The starting design was an 88-residue minibinder whose three helices lay against a largely helical surface of the bacterial chaperone modulatory protein CbpM. All structures and effects on binding described here were computed, not measured, and may be mistaken.

Target sequence: MEKDVWTVREVVEILNIDEEFIAALQREDIITLMRDDSRGGNLLRRQEIDKIRVAKVLVEDMDINLPGVEVILGMRQNMIDMRRQFDDILKDLADEIRRMFEQGP

Starting design: SKILKFLLKFLEFNFEEVKKFLKVVKNPEKAFKVLKFLYKELALDELEEKYGFDEEELEEVEKILEKEFREIKEEFIKKLEKILKKKK

The predicted pose of the binder on its target:
Amino acid sequence: MEKDVWTVREVVEILNIDEEFIAALQREDIITLMRDDSRGGNLLRRQEIDKIRVAKVLVEDMDINLPGVEVILGMRQNMIDMRRQFDDILKDLADEIRRMFEQGP
Amino acid sequence: SKILKFLLKFLEFNFEEVKKFLKVVKNPEKAFKVLKFLYKELALDELEEKYGFDEEELEEVEKILEKEFREIKEEFIKKLEKILKKKK
């Protein structure tokens, strides 16, 4: 029912990126494609799409090469894994923002 | 700052990966920008998904985050420079 994979073509359109960029990420083993000929061939899961989105910013906006992108995406995963401390900071931010916007009745 | 404390713990617990990162992104100012980008993207995404923040609320969060990162920039960059120079 809910969509859990996308074709490479769909990701190109969603992220407005070159298909060649996705191929380069695959060749460097930065992302993994799934193959399913019944669903249109090469597919990407949502977490791989997230990696591609971050990789695009690193390359285009920060001029980082693909070996650097691989290292940075590894660090991104480690930051996610430190979630407990990160969640506490986000809760404090959320409380502060909500107090700021809840000045009415 | 809680963000600074988090980032310093991140550097400590992921020291070997941080060293690899700094060999690839040798400019400490650029390295700071990358770490700020990663933190902000994950924070804004979770605030939207977990707390249901709308665009106006997320904009205010981004302003707060930019201010906090600006305040810690000098101290954090000095820490990155020390890691770059540490051979032992």
């Amino acid at each position: 029912m809910e969509k859990d994979v996308w074709t490479v073509r769909e990701v190109v359109e969603i992220l407005n990126i070159d298909e060649e960029f996705i191929a380069a990420l695959q060749r460097e083993d930065i992302i993994t494609l799934m193959r399913d000929d019944s669903r249109g061939g090469n597919l990407l899961r949502r977490q791989e799409i997230d990696k591609i989105r971050v990789a695009k910013v690193l390359v285009e906006d920060m001029d980082i090469n693909l070996p650097g992108v691989e290292v940075i995406l590894g660090m991104r995963q480690n930051m996610i894994d430190m979630r407990r401390q990160f969640d506490d900071i986000l809760k404090d931010l959320a409380d502060e923002i909500r107090r700021m916007f809840e000045q009415g009745p | 700052s809680k963000i600074l404390k988090f980032l310093l713990k991140f550097l400590e617990f992921n020291f070997e990966e941080v060293k690899k990162f700094l060999k690839v992104v040798k400019n400490p100012e650029k390295a700071f920008k990358v770490l700020k980008f990663l933190y902000k993207e994950l924070a804004l995404d979770e605030l939207e998904e977990k707390y249901g923040f709308d665009e106006e609320e997320l904009e205010e969060v981004e302003k707060i985050l930019e201010k906090e990162f600006r305040e810690i920039k000098e101290e954090f960059i000095k820490k990155l420079e020390k890691i770059l120079k540490k051979k032992k």

The binder's first helix ran along the target from Gly68 to Asp92. Its second helix lay across the target's Leu58, Met62, Ile72, Met79 and Phe86, while the following loop and third helix reached the target's Ile97 and Phe101. Each variant was compared with the parent, the best design up to that point. All substitutions were in the binder.

With Lys9→Glu and Leu38→Lys together, predicted affinity fell sharply. Leu38, in the second helix, had packed against the target's Ile72, Arg76 and Met79. Lysine lost Met79 and put a positive charge beside Arg76, a plausible cost, although it was not tested alone. In the first helix, Glu9 gained a hydrogen bond to the target's Gln85.

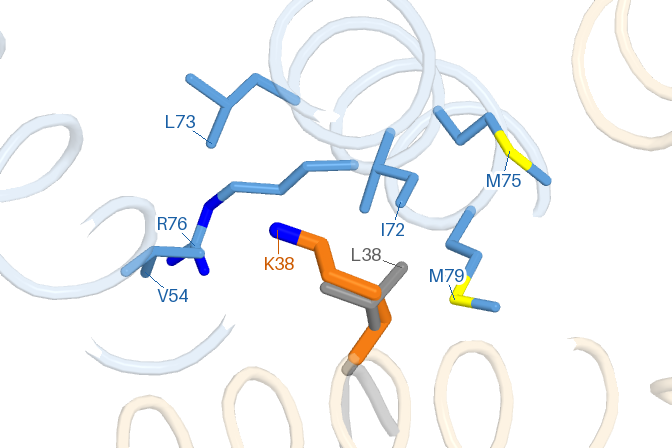
Leu38→Lys near the target's Ile72, Arg76 and Met79, with the old side chain gray, the new one orange and target residues blue. Here and below, any dashes link polar atoms that lie close in one sampled model; only those that persist from model to model count as bonds in the text.

Phe6→Gly left predicted binding about the same. This first-helix ring had lain against the target's Met79, Met82, Gln85, Phe86 and Ile89, whereas glycine only grazed Gln85. The contacts did not explain why losing so much packing was tolerated.

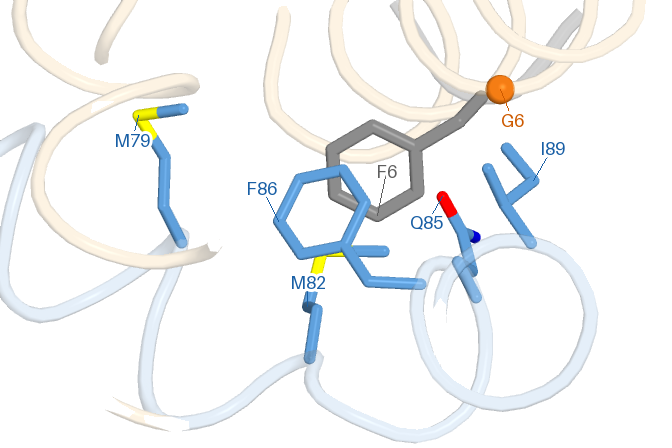
Phe6→Gly beside the target's Met82, Gln85, Phe86 and Ile89.

Pairing Leu38→Phe with Glu56→Gln made little difference to predicted affinity. The ring kept the target's Ile72 and Arg76, lost Met79, and reached Val54, Leu58 and Met75. However, the binder's Phe37 gave up Val54 and Leu58, so packing may simply have been redistributed. In the third helix, Gln56 rested on the target's Phe101 as glutamate had.

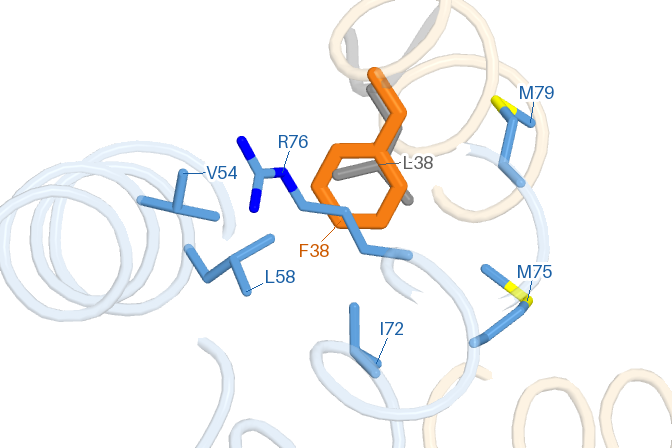
Leu38→Phe among the target's Val54, Leu58, Ile72, Met75 and Arg76.

The combination of Phe37→Ile and Leu38→Met was predicted to impair binding. Phe37 had covered the target's Val54, Val57, Leu58 and Met62, and the smaller isoleucine retained only Val57 and Met62. Met38 exchanged the target's Met79 for Met75. Thinner coverage of this hydrophobic patch was a possible cause, but the two effects could not be separated.

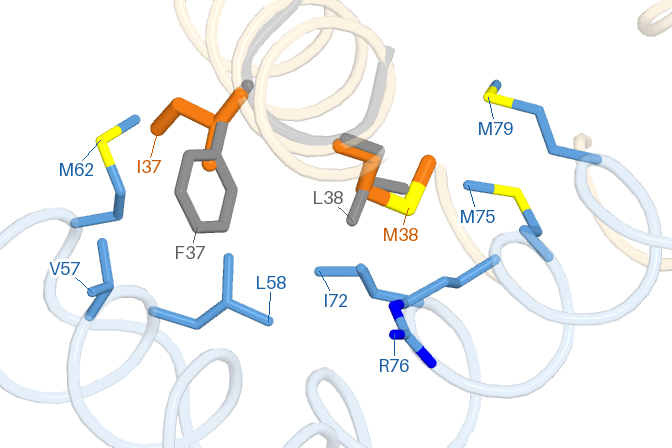
Phe37→Ile and Leu38→Met against the target's Val57, Leu58, Met62, Ile72 and Met75.

Predicted affinity held steady with Lys30→Gly and Phe53→Trp. Glycine removed the second helix's hydrogen bond to the backbone of the target's Met62. In the loop, tryptophan kept the target's Ala94 and Ile97 but lost Arg98, as did the binder's Tyr51 and Glu57. A new salt bridge between the binder's Asp45 and the target's Arg53 may have offset these losses.

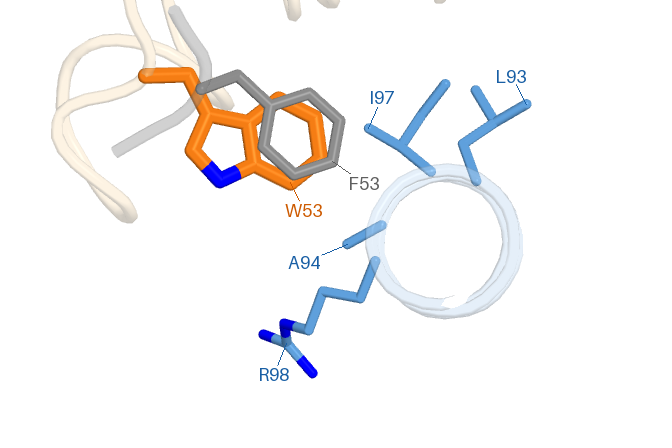
Phe53→Trp near the target's Ala94, Ile97 and Arg98.

Tyr39→Lys made predicted binding far weaker. The tyrosine, in the second helix, had packed on the target's Met79 and Phe86. The variant could not be placed reliably on the target, so its contacts were unknown. A flexible, charged side chain was probably a poor replacement for a ring between these nonpolar residues.

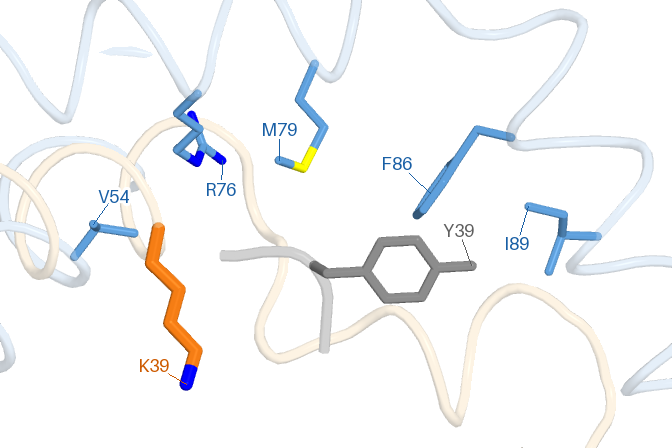
Tyr39→Lys, laid onto the parent's pose, near the target's Met79 and Phe86.

Predicted affinity decreased steeply with Leu38→Ala. Alanine still touched the target's Met79 but could not reach Ile72 or Arg76. This substitution introduced no charge and came alone, suggesting that the site needed nonpolar bulk, consistent with the tolerance of phenylalanine there.

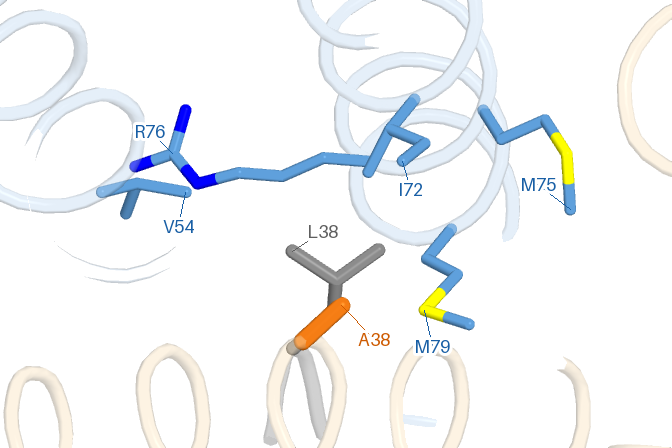
Leu38→Ala facing the target's Ile72, Arg76 and Met79.

Glu46→Val had no clear effect on predicted binding. The second-helix glutamate had packed on the target's Leu90 while sitting near the like-charged Asp87. Valine kept the packing and removed that charge, so any repulsion had apparently cost little.

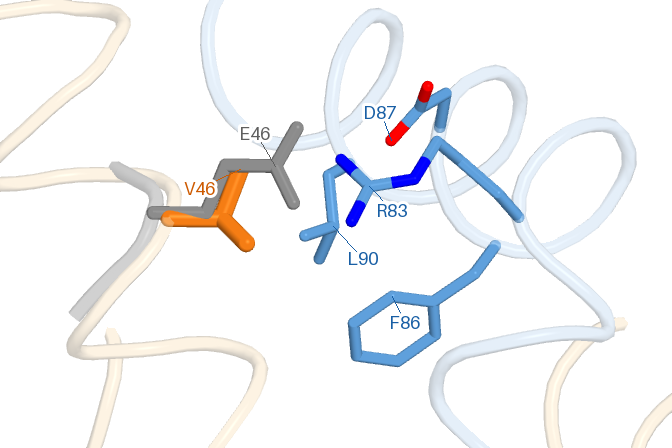
Glu46→Val beside the target's Asp87 and Leu90.

Val18→Ile was predicted to improve binding, and this variant became the parent. Both side chains, in the first helix, only brushed the target's Met75, so the contacts did not account for the gain. Isoleucine might have supported the helix better or filled space within the binder.

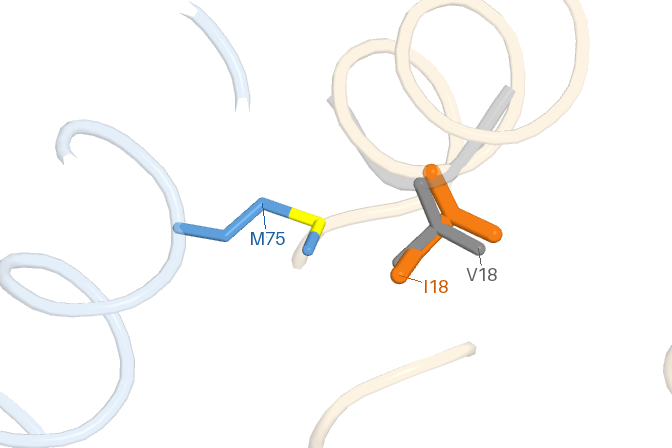
Val18→Ile near the target's Met75.

When Glu17→Ile and Val34→Ile were added, predicted affinity rose, and both were carried forward. Glu17 had made only glancing contacts, whereas isoleucine packed on the target's Gly74 and Met75, and the neighboring Ile18 now settled against Met75 too. In the second helix, Val34 had touched the target's Met62 and Ile72 in the parent, and isoleucine also reached the target's Leu58 and Ile64. Farther along, the binder's Lys50 gained a salt bridge to the target's Asp87. Fuller hydrophobic packing was a likely reason for the gain, though neither substitution could be credited alone.

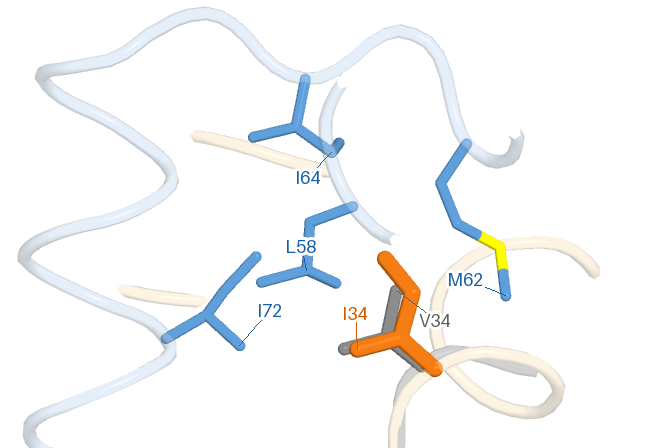
Val34→Ile among the target's Leu58, Met62, Ile64 and Ile72.

Predicted binding was weaker with Phe6→Gly and Phe10→Lys. Gly6 made no lasting contact. Phe10 had packed on the target's Met75, Asn78, Met79 and Met82, of which lysine kept only Met82. Since Phe6→Gly had been tolerated in the starting design, the likelier cause was the change at position 10, or the removal of both first-helix rings at once.

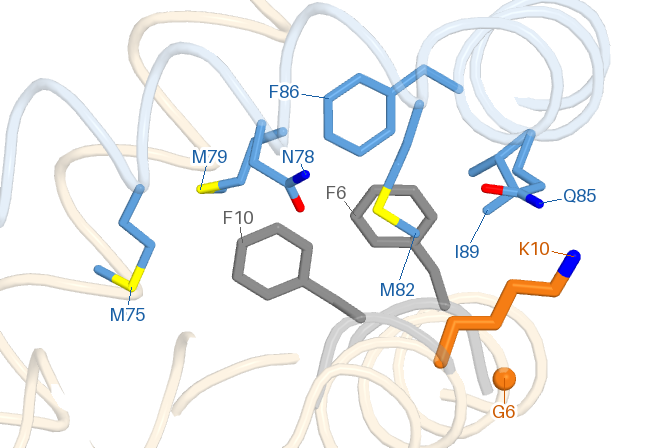
Phe6→Gly and Phe10→Lys along the target's Met75, Met79, Met82 and Phe86.

Phe53→Met left predicted affinity essentially unchanged. Like tryptophan before it, methionine held the target's Ala94 and Ile97 and let go of Arg98. This loop position seemed to accept large nonpolar side chains with or without a ring.

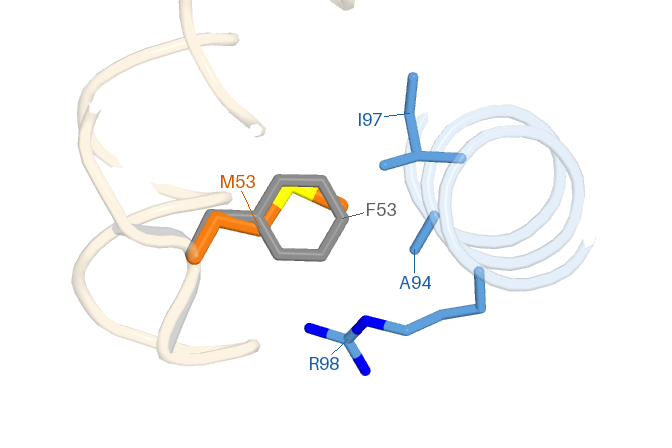
Phe53→Met beside the target's Ala94, Ile97 and Arg98.

A variant carrying Lys9→Leu and Leu42→Ile matched the parent in predicted binding. Leu9 packed on the target's Phe86, where lysine had only skimmed Met82 and Gln85. Leu42, in the second helix, had touched the target's Arg76, Met79, Ile80 and Phe86, and isoleucine kept Met79 and Ile80. The binder's Tyr39 also lost Phe86, so gains and losses may have balanced.

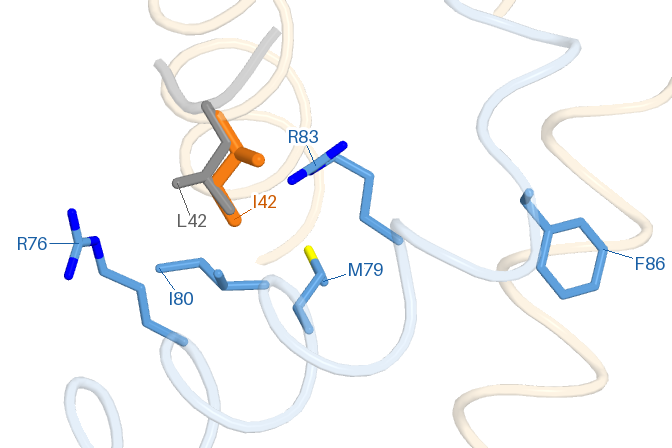
Leu42→Ile near the target's Arg76, Met79, Ile80 and Phe86.

On its own, Leu42→Ile also produced no appreciable shift in predicted affinity. Here isoleucine retained the target's Met79, Ile80 and Phe86 and lost only Arg76. Either aliphatic shape appeared adequate for this nonpolar patch.

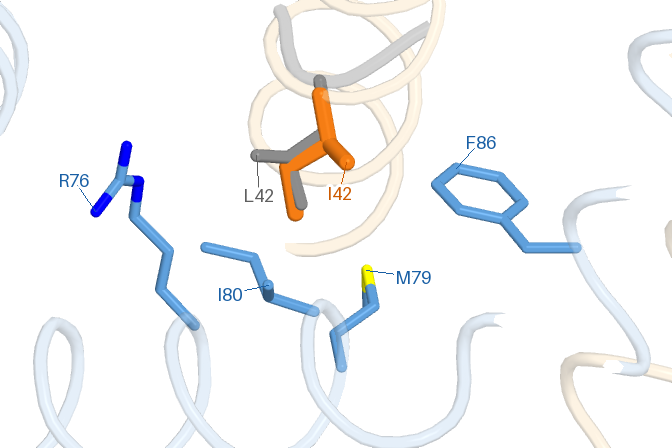
Leu42→Ile against the target's Met79, Ile80 and Phe86.

Lys2→Glu was predicted to leave binding much as it was. Glutamate still packed on the target's Ile89 but gave up the salt bridge to Asp92. That pairing, at the tip of the first helix, was probably exposed to water and contributed little.

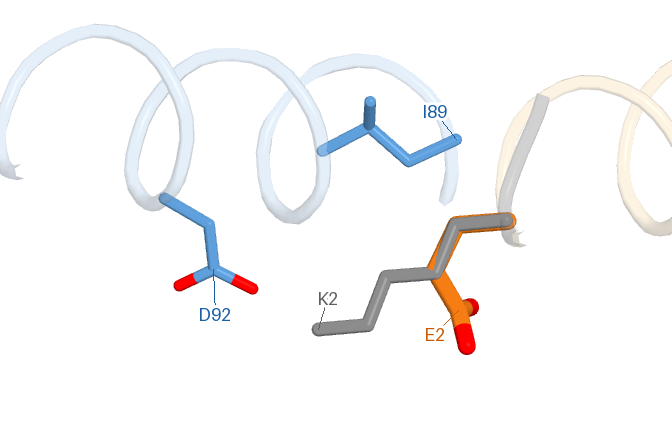
Lys2→Glu beside the target's Ile89 and Asp92.

With Asp45→Gln, predicted affinity stayed level. The second-helix aspartate had scarcely met the target's Arg46, while glutamine formed a hydrogen bond to the target's Asp50. Meanwhile, the binder's Lys50 lost its salt bridge to the target's Asp87 and lay near the like-charged Arg83, possibly cancelling any benefit.

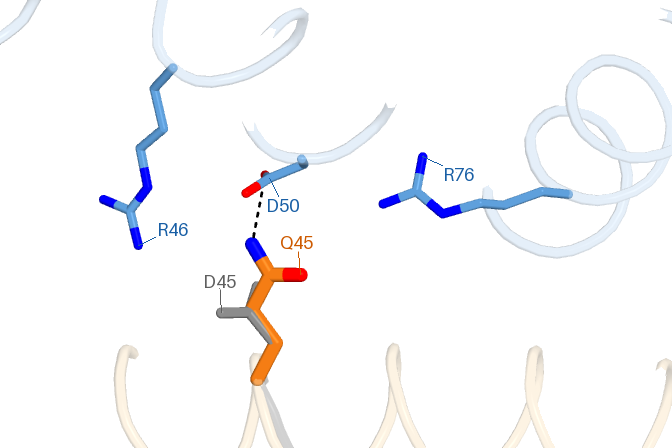
Asp45→Gln near the target's Arg46, Asp50 and Arg76.

The best design overall carried Glu17→Ile, Val18→Ile and Val34→Ile. Its interface was modelled with confidence, and its predicted binding was stronger than that of the starting design.

Final design: SKILKFLLKFLEFNFEIIKKFLKVVKNPEKAFKILKFLYKELALDELEEKYGFDEEELEEVEKILEKEFREIKEEFIKKLEKILKKKK

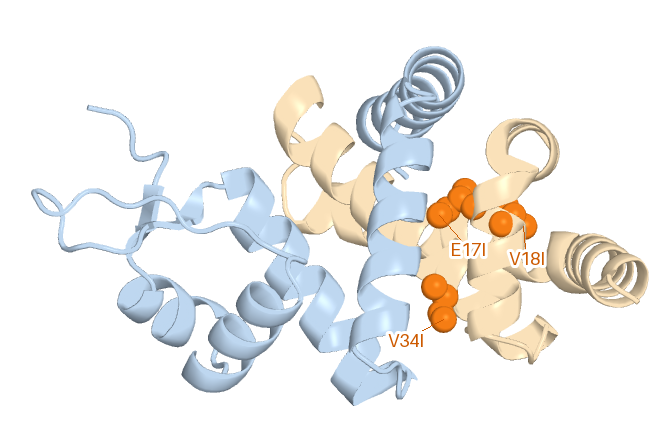
The final complex, with the target pale blue, the binder pale orange and side chains that differ from the start shown as orange spheres.

Overall, the predictions favored hydrophobic coverage of the target from Leu58 and Met62 through Ile72, Met75 and Met79 to Phe86. The clearest preferences in the binder were for a bulky nonpolar residue at 38, either leucine or phenylalanine, and for keeping Tyr39. Isoleucine was favored at 18, and at 17 and 34 as a pair. Paired substitutions also supported keeping the rings of Phe10 and Phe37, with less certainty. Binder positions 42 and 53 accepted other large nonpolar side chains, and changing the charges at 2, 45 and 46 brought no predicted gain. The changes to avoid were shrinking position 38 to alanine, placing lysine at 39 or probably at 38, and stripping the rings from both 6 and 10.